A lone tryptophan sits on a loop rich in arginine and lysine, next to a helix that mixes acidic and oily side chains. This site belongs to our target, the bacterial folate-pathway enzyme 2-amino-4-hydroxy-6-hydroxymethyldihydropteridine diphosphokinase.

Its sequence is: MAKAFLSIGTNLGERLENLNDALSGLAASDKIKITNVSSVYETDAVGYEDQAAFLNIAVEIETDFPPVDLLDFCLALELELGRVRLFKWGPRLIDIDVLLYDDVKIDTEKLKIPHPYMKERAFVLIPLIEISPEKSNLVDNPAILEEQGVRKIKNQVNW

The starting binder is a 122-residue nanobody: QWQLVESGGGLVQAGGSLRLSCTASGFSLDDYIVGWYRQTAGNEREWVAFIFTSGGADYADSVKGRFTISRDNAKNTVYLQMNSLKPEDTAVYYCAALRRDRQGGGYDELYWGQGTPVTVSS

Structure prediction before any mutation:
Amino acid sequence: MAKAFLSIGTNLGERLENLNDALSGLAASDKIKITNVSSVYETDAVGYEDQAAFLNIAVEIETDFPPVDLLDFCLALELELGRVRLFKWGPRLIDIDVLLYDDVKIDTEKLKIPHPYMKERAFVLIPLIEISPEKSNLVDNPAILEEQGVRKIKNQVNW
Amino acid sequence: QWQLVESGGGLVQAGGSLRLSCTASGFSLDDYIVGWYRQTAGNEREWVAFIFTSGGADYADSVKGRFTISRDNAKNTVYLQMNSLKPEDTAVYYCAALRRDRQGGGYDELYWGQGTPVTVSS
């Protein structure tokens, strides 16, 4: 099994329940074993719109999925959790991003590992470093960790 | 225009077989996950099977061992082979093609077909 790290985020509907459902969906696969889950972090939405704040967690897994299949599985799970959208375009109820997969580097049109934007996002880095402190070496600009308004709101997700 | 078209539905006796096809026009399925869903009257669409871009597949428990999903990218088509059909498999069957939006906007590309009805008589 390979070790991978995921970021899970949601700002729509019952946000904690969405996180629980995502973890349960991951654990339901016989190719995925959840090995660690971060605390729940909250971050204000960016933009002009009146939006609910995001909840984010980091998840460590062991998996038999190759990297592209893991990406495809996460995307399929997002659709299932969104109660199967009937429209071509629509907001996702939950986002599941693949951050890291062992020490692999992949840079294709379909998949980039390490995730191309993780170093810019405190809502990704803070939960990730909680469950894997050595990942603090990924922080290029420590100021973003203080500037982006990320706050811990709950120590555990019940899944 | 970009569309998915299902075909192959119909009336079949219990224990029989059908093969559904889902063909894309206007875009290539190469980079899409393709899923089959079904819907009975008064209920939400139920997931049946997915085929990943790699060709790997996953199935709902209710159809494991009876249904097989496959893709032929050269024909831009995904198939659902349905064997040992039961009256409970009666539904309208929809294919869906899904790909992650690379712009990071929290949206995915999702195309639905119009559906093909399947009736399994006892």

Every structure and binding effect here is computed rather than measured. Numbering runs sequentially along each chain, not by an antibody scheme. Each round edits the baseline, the best design so far.

## Round 1: T53S

In the binder's CDR2 loop, Thr53 hydrogen-bonds to target Asp72 and rests against Lys110. What does T53S do? It is predicted to bind worse. Serine keeps the Asp72 bonds but loses Lys110, perhaps for lack of threonine's methyl group.

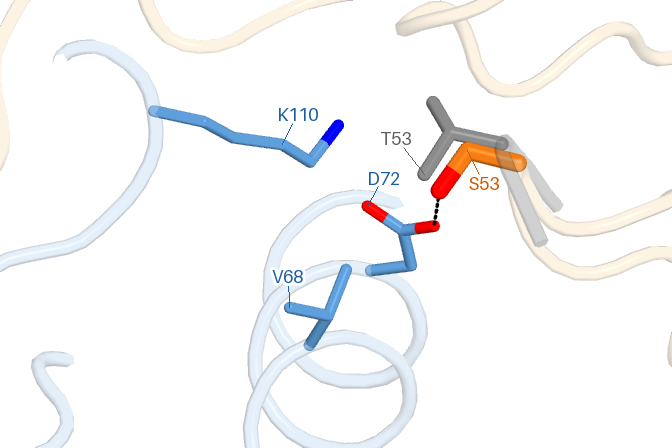
T53S beside target Val68, Asp72 and Lys110, with the old side chain gray, the new one orange and target residues blue. Only one of the repeated predictions is pictured each time, with dashes for its possible hydrogen bonds; only those that persist from model to model count as bonds in the text.

## Round 2: R99Y

What about R99Y in CDR3, where arginine only grazes target Leu75? It underperforms in silico. Tyrosine also just brushes Leu75, while binder Leu98 and Asp108 lose touch with that residue, suggesting an indirect cost.

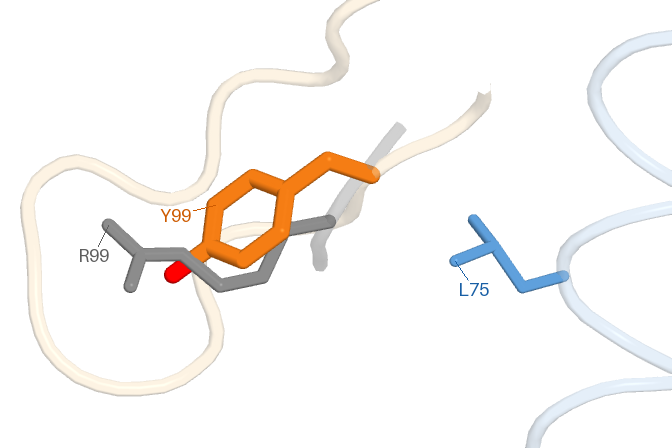
R99Y near target Leu75.

## Round 3: R102M

CDR3's Arg102 hydrogen-bonds to the backbone of target Glu109 and leans on Lys110. How does R102M fare? It is predicted to be advantageous and joins the baseline. Methionine only skims that target loop, but binder Asp31 gains a backbone hydrogen bond to Lys110. Removing a positive charge beside a lysine may help.

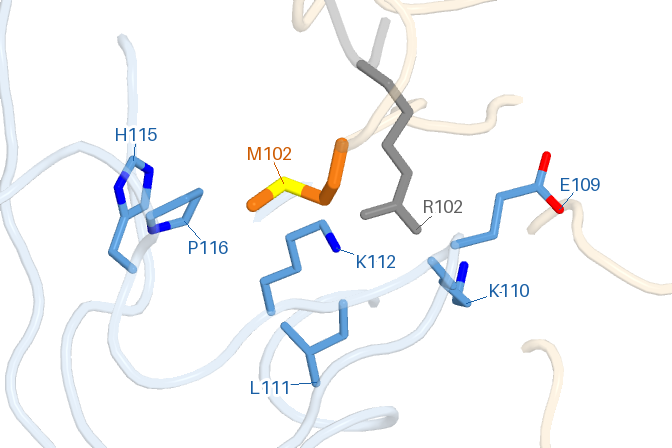
R102M beside target Glu109 through Lys112, His115 and Pro116.

## Round 4: R100E

CDR3's Arg100 forms salt bridges with target Glu78 and Asp97, bonds to Ile96's backbone and touches Leu75, though it lies near positive Arg92. What if R100E reverses its charge? The edit is predicted to be severely damaging. Glutamate keeps Leu75 and pairs with Arg92, which apparently cannot replace two bridges and a hydrogen bond.

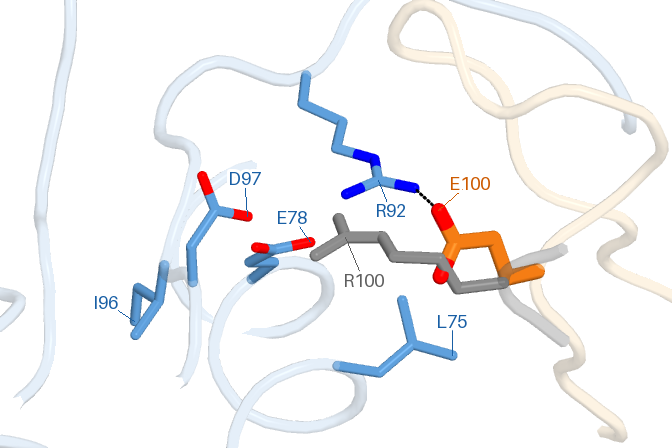
R100E among target Leu75, Glu78, Arg92, Ile96 and Asp97.

## Round 5: T53D

Binder Thr53 bonds to target Asp72 through both backbone and side chain. What happens with T53D? It is predicted to bind far worse, and no reliable binding arrangement emerges. Repulsion between the two aspartates is a plausible cause.

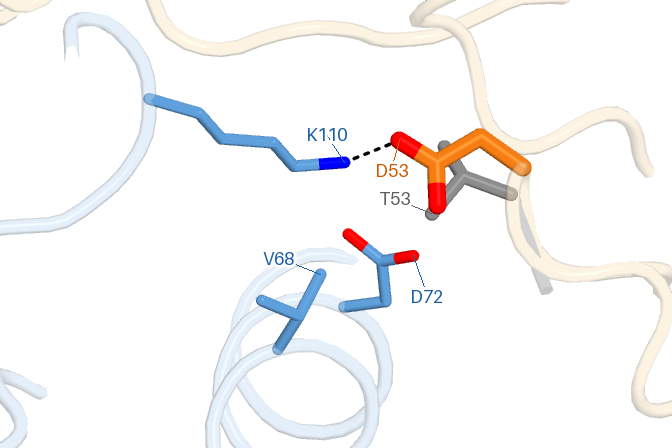
T53D with target Val68, Asp72 and Lys110.

## Round 6: L110F

CDR3's Leu110 nestles against target Leu79 and Arg85. How does an aromatic ring, L110F, compare? It is predicted to destabilize the complex. Phenylalanine trades both partners for target Lys88, suggesting that it fits leucine's niche poorly.

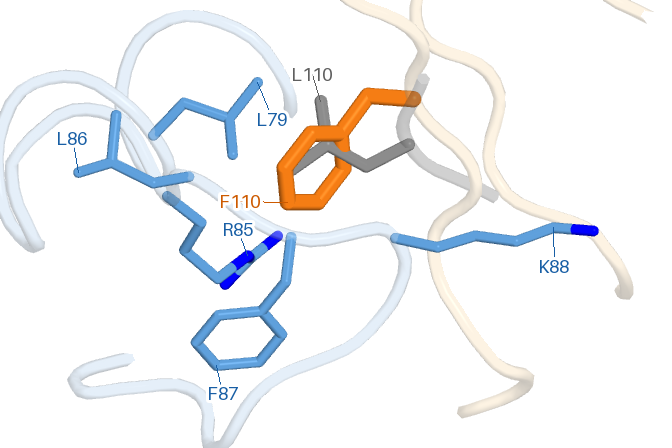
L110F near target Leu79 and Arg85 through Lys88.

## Round 7: L110A

And if L110A shortens the same leucine, which lies against target Leu79 and Arg85? This underperforms badly in silico. Alanine merely grazes target Lys88 and is probably too short to fill the space.

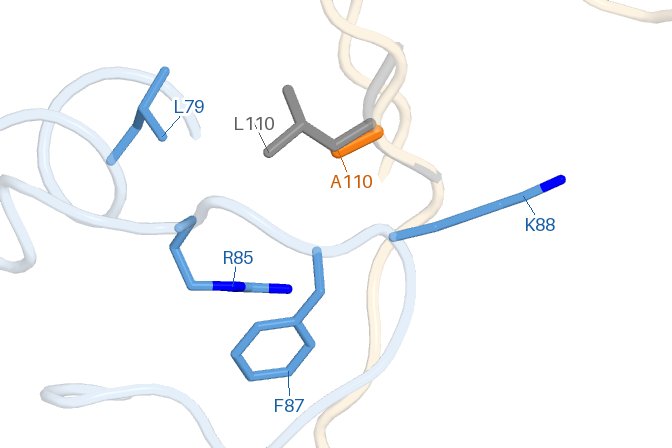
L110A near target Leu79, Arg85, Phe87 and Lys88.

## Round 8: R99F and M102V

Binder Arg99 brushes target Leu75, and binder Met102 skims the target loop from Glu109 to Pro116. What do R99F and M102V do together? The pair is predicted to bind worse. Phenylalanine finds no lasting partner and valine only grazes target His115. Such faint contacts do not reveal which edit is responsible.

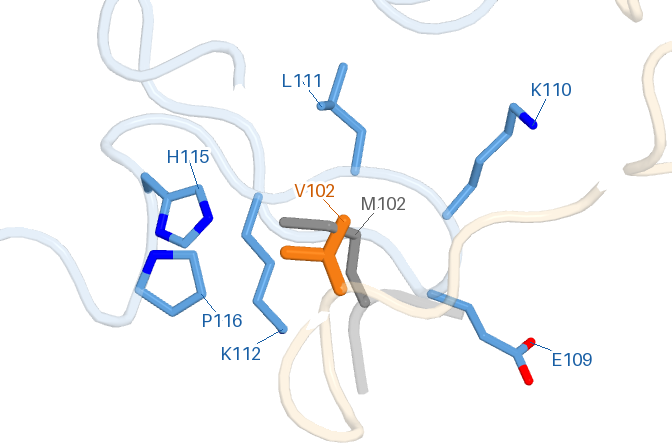
M102V beside target Glu109 through Lys112, His115 and Pro116.

## Round 9: I33Y and R99I

CDR1's Ile33 sits on the target helix at Asp72, Leu75 and Ala76, while binder Arg99 lightly touches Leu75. What follows from I33Y with R99I? They are predicted to be highly damaging, and the nanobody cannot be placed with confidence. A buried tyrosine hydroxyl or a disturbed CDR3 could be the cause.

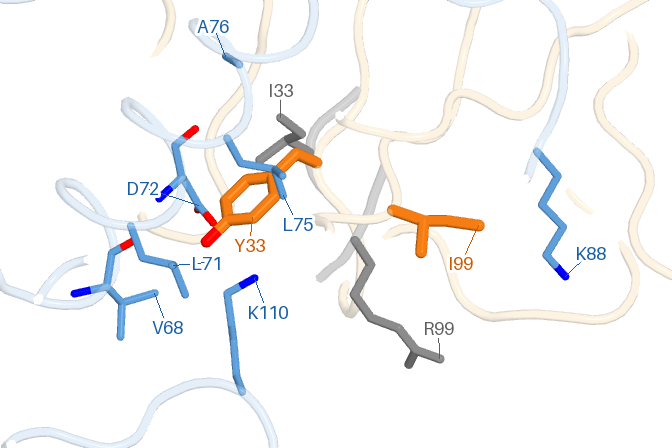
I33Y and R99I laid onto the earlier design's pose, near target Asp72, Leu75 and Ala76.

## Round 10: D108P

CDR3's Asp108 forms salt bridges with target Arg85 and Arg92, close to like-charged Glu78. What is the effect of D108P? It is predicted to destabilize the complex greatly. Proline holds no steady target contact, and besides losing both bridges it may distort the loop.

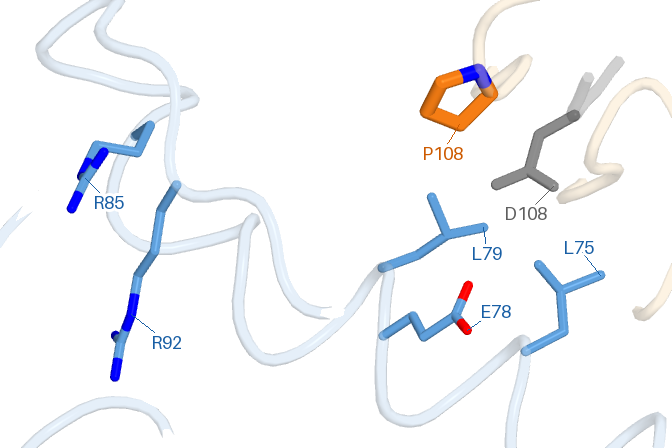
D108P near target Glu78, Arg85 and Arg92.

## Round 11: L98V and R100N

In CDR3, Leu98 touches target Leu75 and Leu79, while Arg100 bridges to target Glu78 and Asp97. How do L98V and R100N fare? They are predicted to bind much worse. Valine keeps both leucine contacts, whereas asparagine loses the bridges. R100N is the likelier cause, although it is not tested alone.

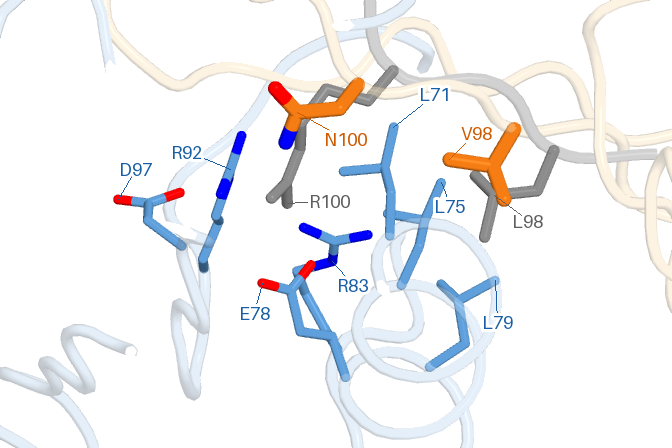
R100N and L98V near target Leu75, Glu78, Leu79 and Asp97.

## Round 12: T53K and L110W

Binder Thr53 bonds to target Asp72, and binder Leu110 meets target Leu79 and Arg85. What if T53K and L110W enlarge both? The design underperforms by a wide margin in silico, with no trustworthy pose to inspect. Either side chain may be too bulky.

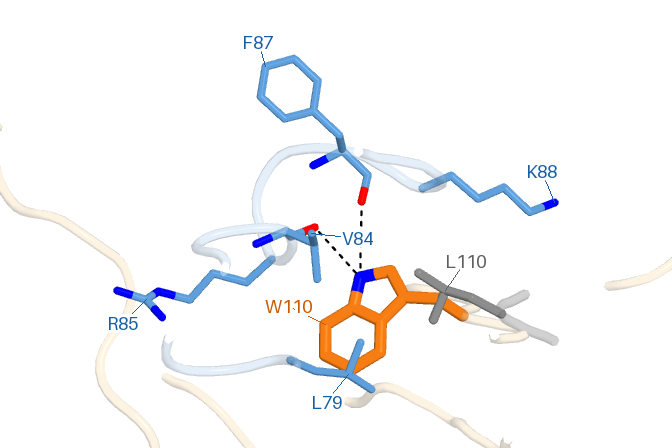
L110W near target Leu79, Val84, Arg85, Phe87 and Lys88.

## Round 13: Y107E

CDR3's Tyr107 lies against Trp89, the site's tryptophan. What does Y107E change? It is predicted to bind better and becomes the baseline. Glutamate still touches Trp89, while binder Met102 gains contact with target Lys112 and binder Asp108 settles against target Arg92. A negative charge may suit this positively charged target loop.

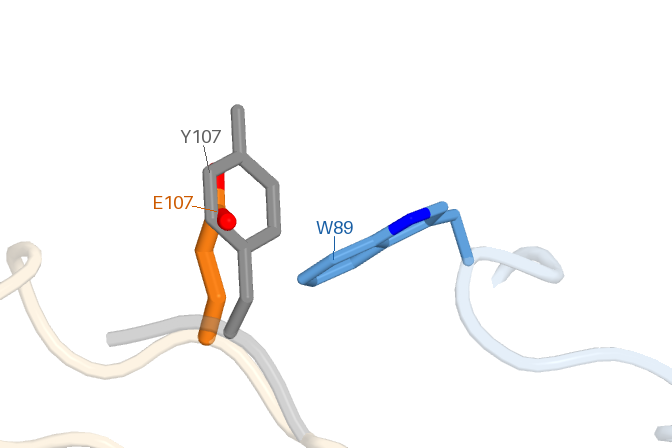
Y107E beside target Trp89.

## Round 14: D108S

Binder Asp108 pairs with target Arg85 and Arg92 but still neighbors acidic Glu78. How does a neutral replacement, D108S, do? It is predicted to be damaging. Serine hydrogen-bonds to Glu78 and Arg92, which seems a poor trade for two salt bridges.

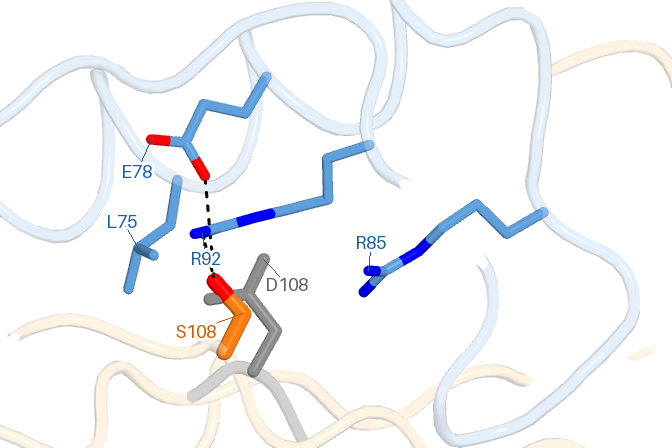
D108S among target Leu75, Glu78, Arg85 and Arg92.

## Round 15: I33F and T53S

Binder Ile33 covers target Asp72, Leu75 and Ala76, while binder Thr53 contacts target Asp72 and Lys110. What happens when I33F comes with T53S? The pair is predicted to stabilize the complex, and both edits carry forward.

Phenylalanine keeps isoleucine's contacts and adds target Leu79. Serine touches target Val68 and hydrogen-bonds to Asp69, Asp72 and Lys110. T53S alone lost on an earlier baseline, so its value may depend on its surroundings, and neither edit can take sole credit.

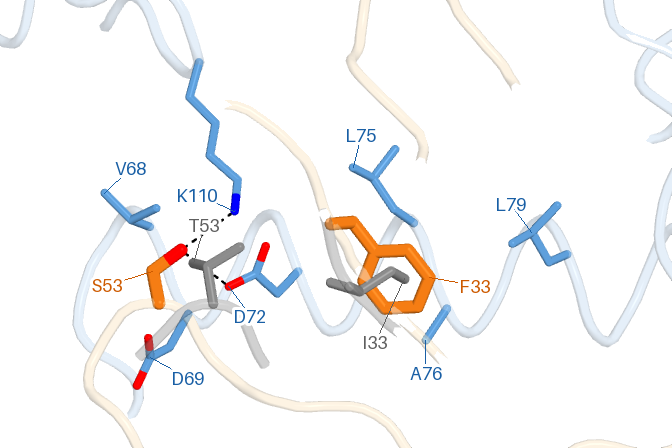
I33F and T53S with target Val68, Asp69, Asp72, Leu75, Ala76, Leu79 and Lys110.

## Round 16: R99Y

Binder Arg99 now forms a salt bridge with target Glu109. How does R99Y fare in this setting? It is predicted to bind far worse. Tyrosine bonds to Glu109's backbone instead, and binder Phe33 loses target Asp72, Leu75 and Leu79. The cost probably reflects both the lost bridge and the disrupted packing.

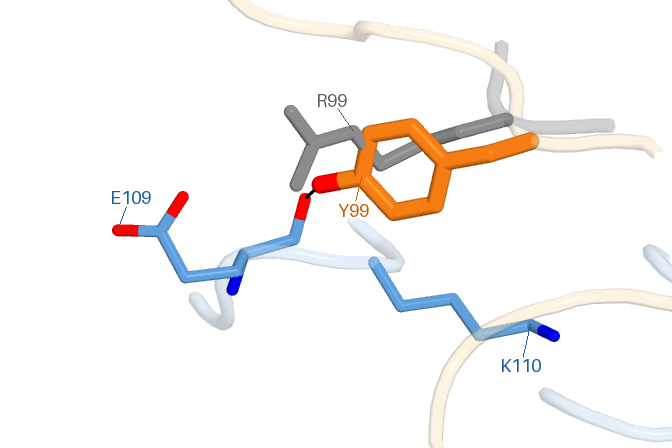
R99Y near target Glu109 and Lys110.

## What the target wants

The best design, from round 15, carries I33F, T53S, R102M and Y107E. It is predicted to bind far better than the start, with a confidently modelled interface.

Its sequence is: QWQLVESGGGLVQAGGSLRLSCTASGFSLDDYFVGWYRQTAGNEREWVAFIFSSGGADYADSVKGRFTISRDNAKNTVYLQMNSLKPEDTAVYYCAALRRDMQGGGEDELYWGQGTPVTVSS

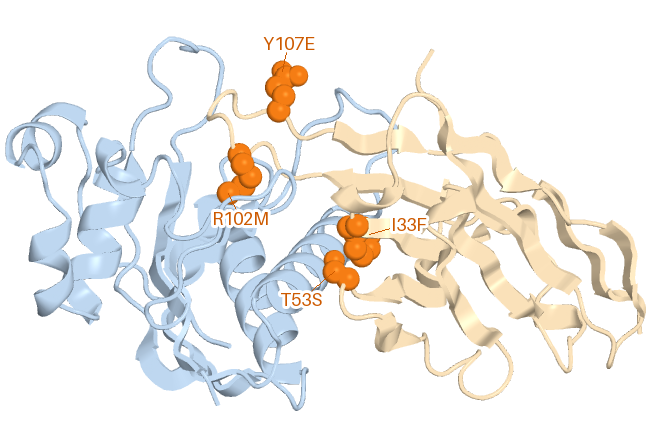
The final complex, with the target pale blue, the binder pale orange and changed side chains as orange spheres.

Along the target helix, the predictions favor a hydrophobic face built from binder Phe33, Phe50, Phe52, Leu98 and Leu110. Beside it, the binder's small hydroxyl-bearing residues at 53 and 54 bond to target Asp72 and Asp69, although serine at 53 is favored only in the design that also has Phe33.

In CDR3, they favor matched charges: Arg100 for target Glu78 and Asp97, Asp108 for target Arg85 and Arg92, and Arg99 for target Glu109. Of the residues tried, methionine does best at binder position 102 and glutamate at 107, beside target Trp89.

They argue against removing the binder's charges at 99, 100 or 108, shrinking or enlarging its Leu110, and putting an acid at 53. Even a lightly engaged residue can matter, since every design that replaces Arg99 is predicted to bind worse.